Reading a minibinder's interface with a DUF1028 protein

A phenylalanine one residue from the end of the chain marks the site on this target, a DUF1028 domain-containing protein from Enterobacteriaceae. Nearby lie a strand rich in alanine and a patch of nonpolar side chains. All structures and outcomes here come from computer prediction, and real binding may differ.

Target sequence: MTFSIVARCTTTGAIGAATATAGPAVGALVLHGASLAGAIATQAMTNPVAGLKATQWLQQGINARACLQMMLDEDEGRDLRQWIVIDSQGQSVDWTGGCCLPWCGSLSEENLAIAGNMLAGEQVIQAALLQIVGGDKLIIPFC

Starting minibinder, 67 residues: DEREEAFERFIPIVEAIFSALAEDMDADPKEESWEKEEKDGMVEEYAEFETKDGTIFVVTMILLFAD

Predicted structure:
């Protein structure tokens, strides 16, 4: 069971990421990122190599959508993965592979992406959204 | 400074989200600390949530400041 968020402050450009994982602490394998570049969460069947590569691509100025496409193109196990990516400009993307364990889902909006797998139900994502997103509410409290 | 303000604003958002998750799982939060550890524009923090059945959720947070 994993739930993750990546978000960008439109005022300062600061990027935050957080993950909650049941069991032994593996959160360090989920979250990747670099200042002025962006952040990634890789979960479900985690792929830390993809996280490290995507961080390097973000540091080179490759946007989040292109990073995700490159991650997908290289990963034969992509159907087992769940990814969210946000770049330094606030573009965000998400991927939930078709073999991810239910309940699973993800979404992305400008300056925000969230993903979860093996959750109790979709209400977990919906409850989190009510706390963060209602138009631009996440941007305002974080900023 | 601006870094402390961003950190203080992000923590309650993360806590609200994961408290909603904990409630859905009938878990009690067991907050250890939200302490700063890293430099070079990145802060890593963690906390723990314990469910009634003894399962522990580990929450990890990073903040990447734009300077």
């Amino acid at each position: 069971m994993t739930f993750s968020i990546v978000a960008r402050c439109t005022t300062t450009g600061a990027i935050g990421a957080a993950t909650a994982t049941a069991g032994p602490a593996v959160g360090a394998l989920v979250l990747h990122g670099a200042s002025l570049a962006g952040a990634i969460a890789t979960q479900a069947m985690t792929n830390p190599v993809a996280g490290l590569k995507a961080t390097q691509w973000l540091q080179q100025g490759i946007n989040a959508r292109a990073c995700l496409q490159m991650m997908l193109d290289e990963d034969e196990g992509r159907d087992l993965r769940q990814w969210i990516v946000i770049d330094s400009q606030g573009q965000s993307v998400d991927w939930t592979g078709g073999c991810c364990l239910p309940w699973c889902g993800s979404l992305s909006e400008e300056n925000l992406a969230i993903a979860g797998n093996m959750l109790a139900g979709e209400q977990v994502i919906q409850a989190a959204l009510l706390q963060i997103v209602g138009g631009d509410k996440l941007i305002i409290p974080f900023c | 400074d601006e870094r402390e303000e961003a950190f203080e604003r992000f923590i309650p958002i993360v806590e609200a989200i994961f408290s909603a998750l904990a409630e859905d799982m009938d878990a009690d939060p067991k907050e250890e600390s939200w302490e700063k550890e890293e430099k070079d524009g990145m802060v890593e923090e963690y906390a723990e949530f314990e469910t009634k059945d003894g399962t522990i959720f580990v929450v990890t947070m990073i903040l990447l400041f734009a300077d």

The binder's third strand pairs with the target backbone from I15 to G23. Its first helix lies across target F3, A18, I132 and that phenylalanine, F142, while its loops reach target S35. Every mutation is in the binder. Each mutant is made from the running best and compared with it, beginning with the starting design.

What is the impact of D24->L + T60->P on binding strength? Prediction: binding strength decreases. Loop residue D24 originally hydrogen-bonds to target Q123 and touches V124, while T60, in the third strand, pairs with target T19 and rests on L31. The mutant has no reliable modelled pose. Proline lacks the amide hydrogen used in strand pairing, making it a plausible culprit, but leucine also removes a polar contact. Both are dropped.

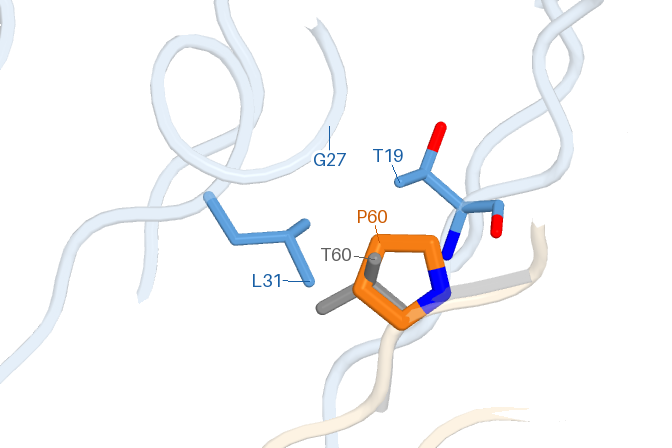
T60->P near target T19, G27 and L31, with the old side chain in gray, the new one in orange and target residues in blue. The close-ups each come from a single predicted structure, whose polar contacts are dashed; a bond that most other predictions lack is treated as absent in the text.

Does V58->Y + F65->T leave the target bound more firmly than the running best does? Prediction: no, about as firmly. Strand position 58 keeps its backbone bond to target T21, and its side chain trades target A25 for G23 and P24. Loop position 65 still bonds to target S35 through its backbone, which needs no particular side chain. The starting design stays.

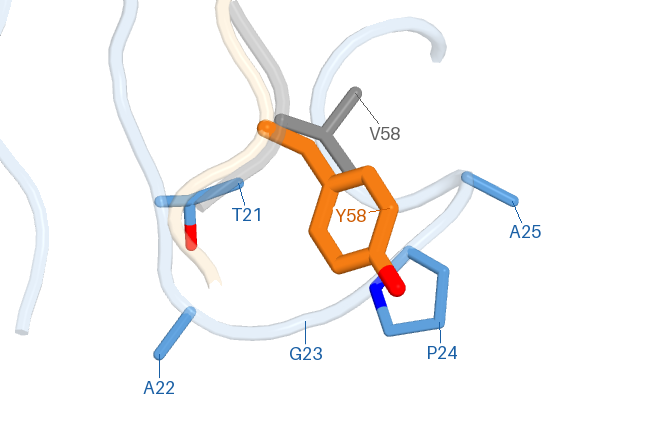
V58->Y beside target T21, G23, P24 and A25.

Is I17->M + V58->A positive, negative or null for affinity? Prediction: positive, most likely. In the helix, I17 touches target F3, A128 and I132. Methionine keeps F3 and reaches I5, A18 and T19, perhaps because it is longer and more flexible. Binder F18 gives up target F3, A18 and T19, and binder A20 meets target A128. Alanine at 58 keeps the strand pairing but leaves target A25. Neither mutation can claim the gain alone, and both enter the running best.

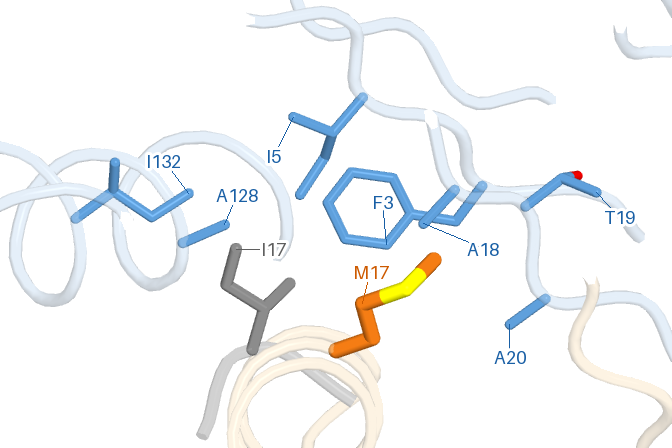
I17->M among target F3, I5, A18, T19, A128 and I132.

What's the likely effect of F57->Y + A58->N? Prediction: likely no real change in binding. At strand position 57, tyrosine covers target M1 and A22 as phenylalanine does. Asparagine keeps the pairing with target T21, adds a hydrogen bond to the G23 backbone and touches P24 and A25. Its new bond may only repay the cost of shedding water. Neither mutation is kept.

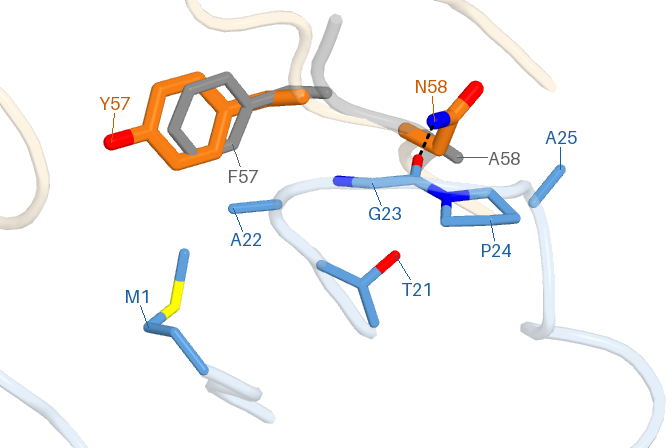
F57->Y + A58->N beside target M1 and the stretch from T21 to A25.

How does M17->S + I62->T affect binding strength? Prediction: binding strength decreases. Serine touches only target A128, giving up methionine's hold on F3, I5, A18 and T19, although binder F18 recovers some of that surface. Threonine at strand position 62 still pairs with target A17 but loses L31. Both put a smaller, polar group where a hydrophobic one sat, so either could be responsible. The running best is unchanged.

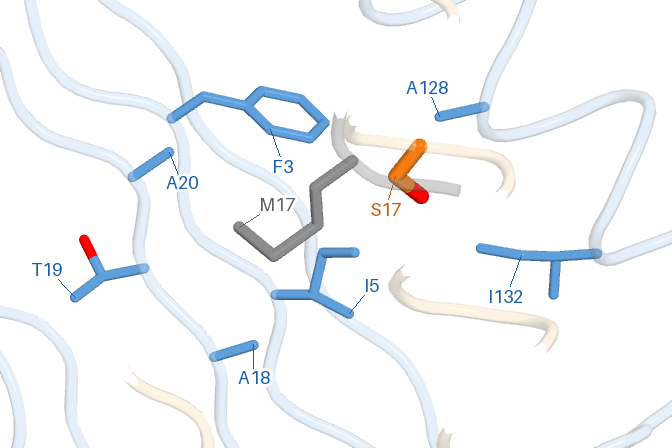
M17->S near target F3, I5, A18, T19 and A128.

Would F57->H hold the target more firmly than the running best? Prediction: no, less firmly. Histidine keeps target A22 but loses M1. Elsewhere, binder R9 touches target F142, and binder D24 gains a bond to the target A120 backbone and contact with V124. In this setting those gains apparently fail to offset the smaller, more polar ring, so F57 stays.

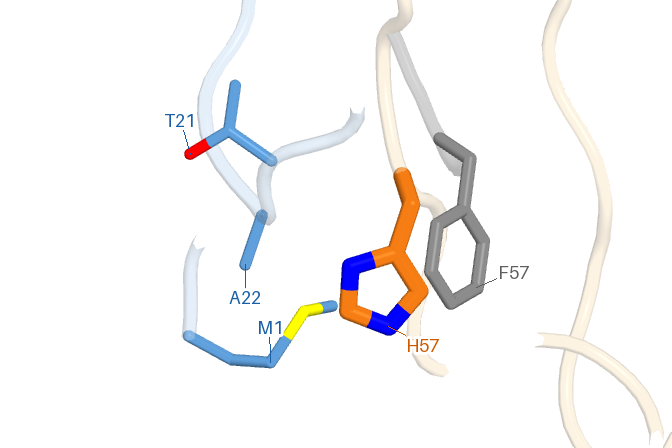
F57->H beside target M1, T21 and A22.

How does T60->K rate for affinity: positive, negative or null? Prediction: positive, most likely. Like threonine, lysine pairs with target T19 and lies against L31, which its long aliphatic stem may suit. Binder D24 now meets target Q123 and V124, hydrogen-bonding to the former, while binder I56 loses its backbone bond to target G23. The unchanged local contacts do not explain the gain, but it belongs to this single mutation. K60 is carried forward.

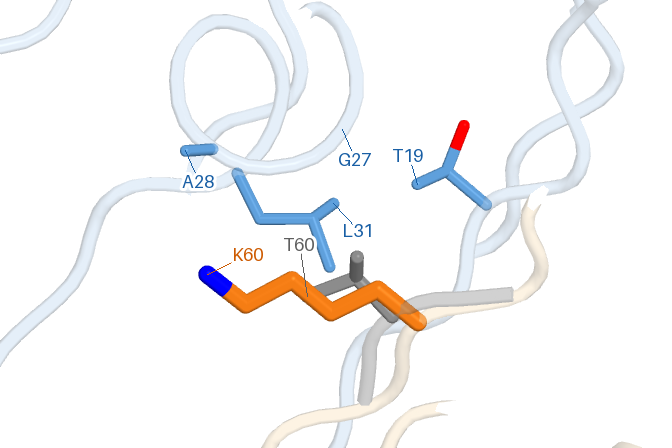
T60->K beside target T19, G27, A28 and L31.

What is likely to follow from R9->Q + A58->P? Prediction: likely a loss in binding. Helix residue R9 rests on target F142, whereas the shorter glutamine only grazes F142 and C143. Proline retains a backbone bond to target T21 and shifts its side-chain contact from P24 to T21. Binder M17, D24 and L64 also lose contacts. Shorter reach or a strained strand could each contribute, and both mutations are discarded.

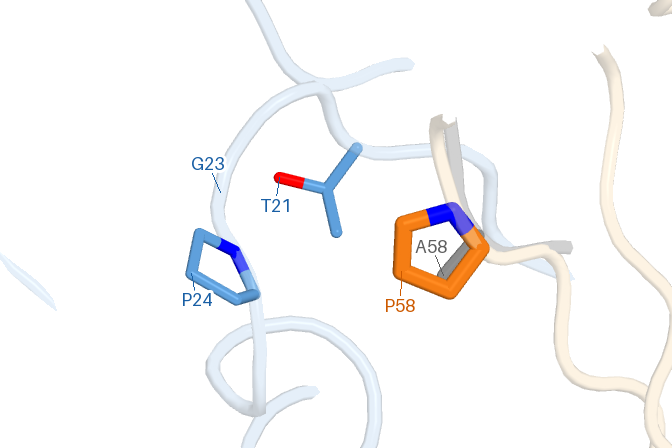
A58->P beside target T21, G23 and P24.

What impact does F10->M + M17->L have on binding strength? Prediction: binding strength increases. Helix position 10 moves from target G16, A17 and A18 to F142. Leucine at 17 keeps target F3 and trades I5, A18 and T19 for A128 and Q131. Binder A6 also meets target F142, and binder R9 bonds to the target P141 backbone, though binder I13 and A20 lose contacts. The helix seems to settle more snugly against the target's tail. The pair shares the credit and joins the running best.

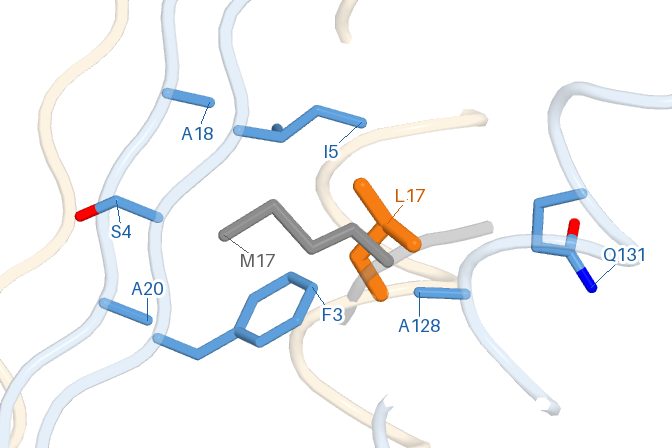
M17->L among target F3, I5, A18, A128 and Q131.

Is the target held more firmly with G41->R than with the running best? Prediction: no, far less firmly. The backbone of loop residue G41 hydrogen-bonds to target S35. Arginine loses that bond and scarcely reaches S35, and binder A6 leaves target F142. Glycine can adopt backbone angles that other residues resist, and this loop probably depends on that freedom. G41 stays.

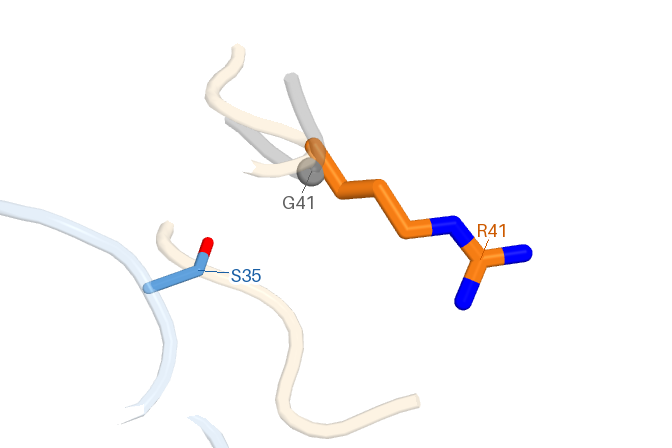
G41->R beside target S35.

Would you rate E48->A + F57->Q positive, negative or null for affinity? Prediction: strongly negative, most likely. E48, in the second strand, leans on target P24, where alanine makes no lasting contact. Glutamine at 57 keeps target A22 but loses M1 and T21. Binder D40 also loses its backbone bond to target S35. Uncovering this end of the site in two places may be the cost, though the shares are unknown. Neither is kept.

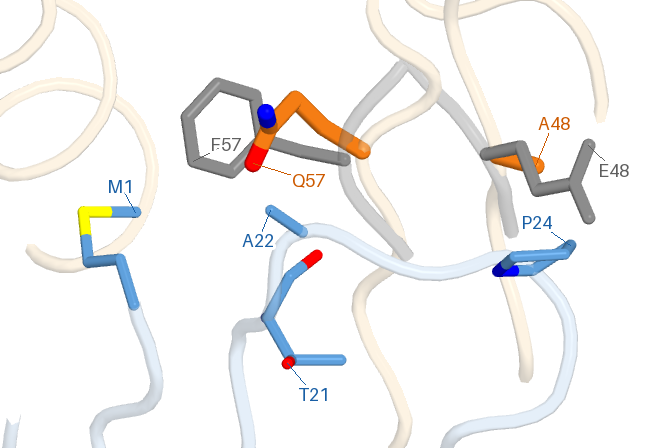
F57->Q + E48->A near target M1, T21, A22 and P24.

What's the likely effect of M61->I? Prediction: likely a loss in binding. Both side chains at this strand position merely brush target A17 and A18, so direct contacts do not explain the result. Binder L21 loses target A20, and binder D40 loses its bond to target S35, hinting that the branched side chain disturbs the binder's own packing. M61 remains.

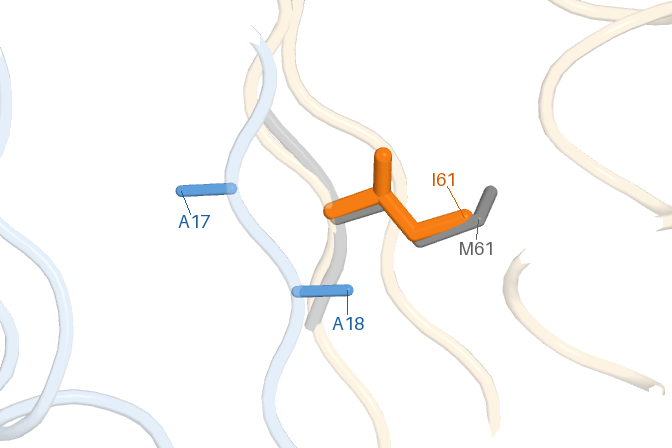
M61->I beside target A17 and A18.

What does F57->P do to binding strength? Prediction: binding strength decreases. Proline gives up the ring's contacts with target M1, T21 and A22 and makes a backbone bond to G23. The whole binder shifts, gaining some helix contacts while binder D40 and G41 both lose their bonds to target S35. A constrained backbone at one end of the strand may pull distant contacts out of line. The mutant is set aside.

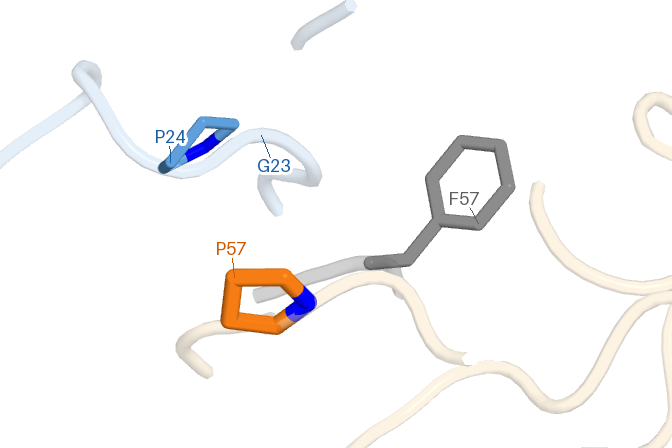
F57->P near target G23 and P24, with the old binder laid onto the new pose.

Does R9->Y bind the target more firmly than the running best? Prediction: no, less firmly. Arginine both touches target P141 and hydrogen-bonds to its backbone, while tyrosine keeps only the touch. Binder A6 and M10 lose target F142, and binder I13 loses target P141. Arginine's long, flexible hydrogen-bond donor may help hold the tail against the helix. R9 is retained.

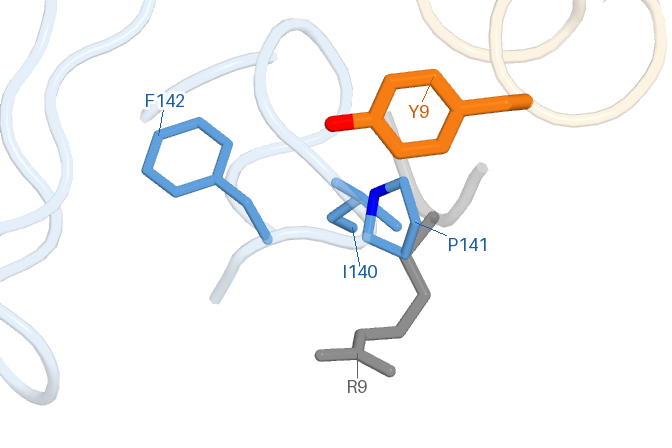
R9->Y near target I140, P141 and F142, with the old binder laid onto the new pose.

For affinity, is L17->Y + A58->F positive, negative or null? Prediction: strongly negative, most likely. Tyrosine keeps target F3 and swaps A128 and Q131 for I5 and I132. Phenylalanine keeps target T21 and P24 and adds G23. Binder R9 loses target P141, and binder A6 loses target F142. Since a ring at 58 was tolerated earlier, the bulky Y17 displacing the helix is the likelier cause, though it is not tested alone. Both are dropped.

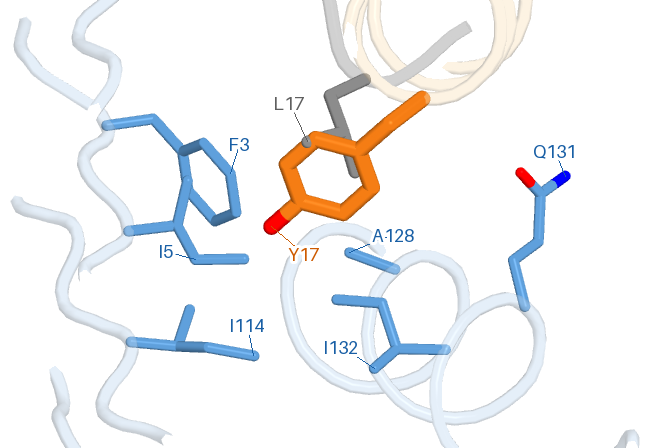
L17->Y among target F3, I5, A128, Q131 and I132.

What should we expect from L21->W + Y46->L? Prediction: likely a large loss in binding. Helix residue L21 sits on target M1, F3 and A20, and tryptophan extends this to T21, L119 and V124. In the second strand, Y46 hydrogen-bonds to the target P24 backbone, whereas leucine has no hydroxyl and no persistent contact. Binder D40 also loses target S35. Crowding, the missing bond or both may outweigh the wider contact. The running best stands.

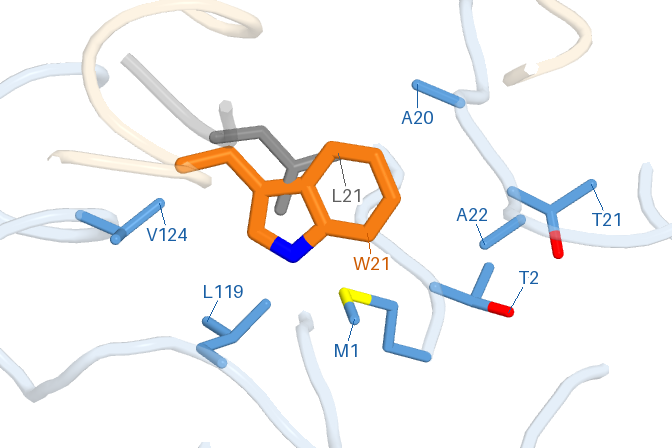
L21->W among target M1, A20, T21, L119 and V124.

What is the impact of F57->H on binding strength in the present running best? Prediction: binding strength increases. Histidine again keeps only target A22, here giving up M1 and T21. Binder M10 gains target A17, and binder I13 gains target I132 and F142, while binder A6 leaves F142. The same mutation was unfavorable before M10, L17 and K60 arrived. Local contacts do not explain the reversal, but the altered helix may now be able to settle better. H57 is kept.

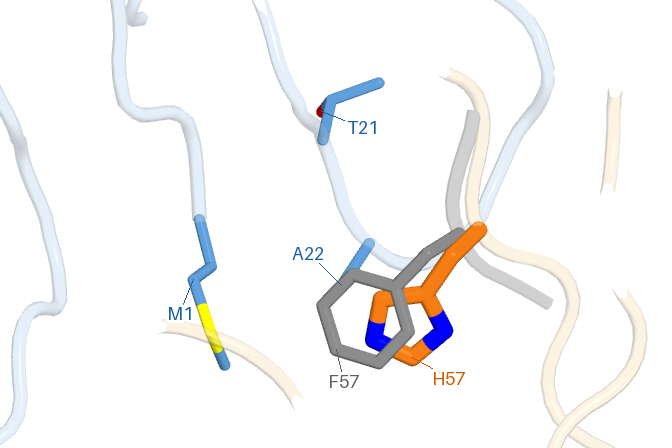
F57->H next to target M1, T21 and A22.

This mutant is the overall best. It carries F10->M + I17->L + F57->H + V58->A + T60->K, has a confidently modelled interface, and is predicted to bind far better than the starting design.

Final sequence: DEREEAFERMIPIVEALFSALAEDMDADPKEESWEKEEKDGMVEEYAEFETKDGTIHAVKMILLFAD

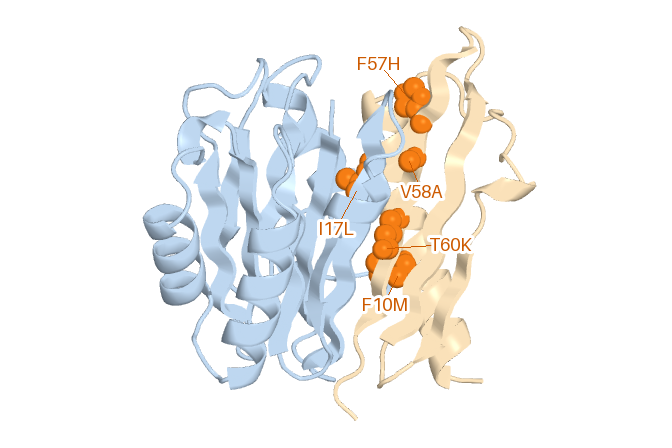
The whole final complex, with the target in pale blue, the binder in pale orange and side chains that differ from the start as orange spheres.

The predictions favor a binder strand whose backbone pairs with the target at binder positions 56, 58, 60, 62 and 64. Alanine suffices at 58, lysine is preferred to threonine at 60, and methionine to isoleucine at 61. The best design keeps hydrophobic I62 against target L31, and L64 against target I15 and G33 to S35. At 57, the choice between phenylalanine and histidine depends on the rest of the binder.

Along the helix, the predictions favor medium-sized nonpolar side chains: M10 and I13 by target F142, and L17 and L21 around target F3. They also favor arginine at 9 to bond with the target P141 backbone, and glycine at 41 in the loop that meets target S35. What they disfavor, with less certainty where mutations came in pairs, is proline in the pairing strand, small polar residues at 17 and 62, large rings at 17 and 21, and removing the contacts that binder Y46 and E48 make near target P24.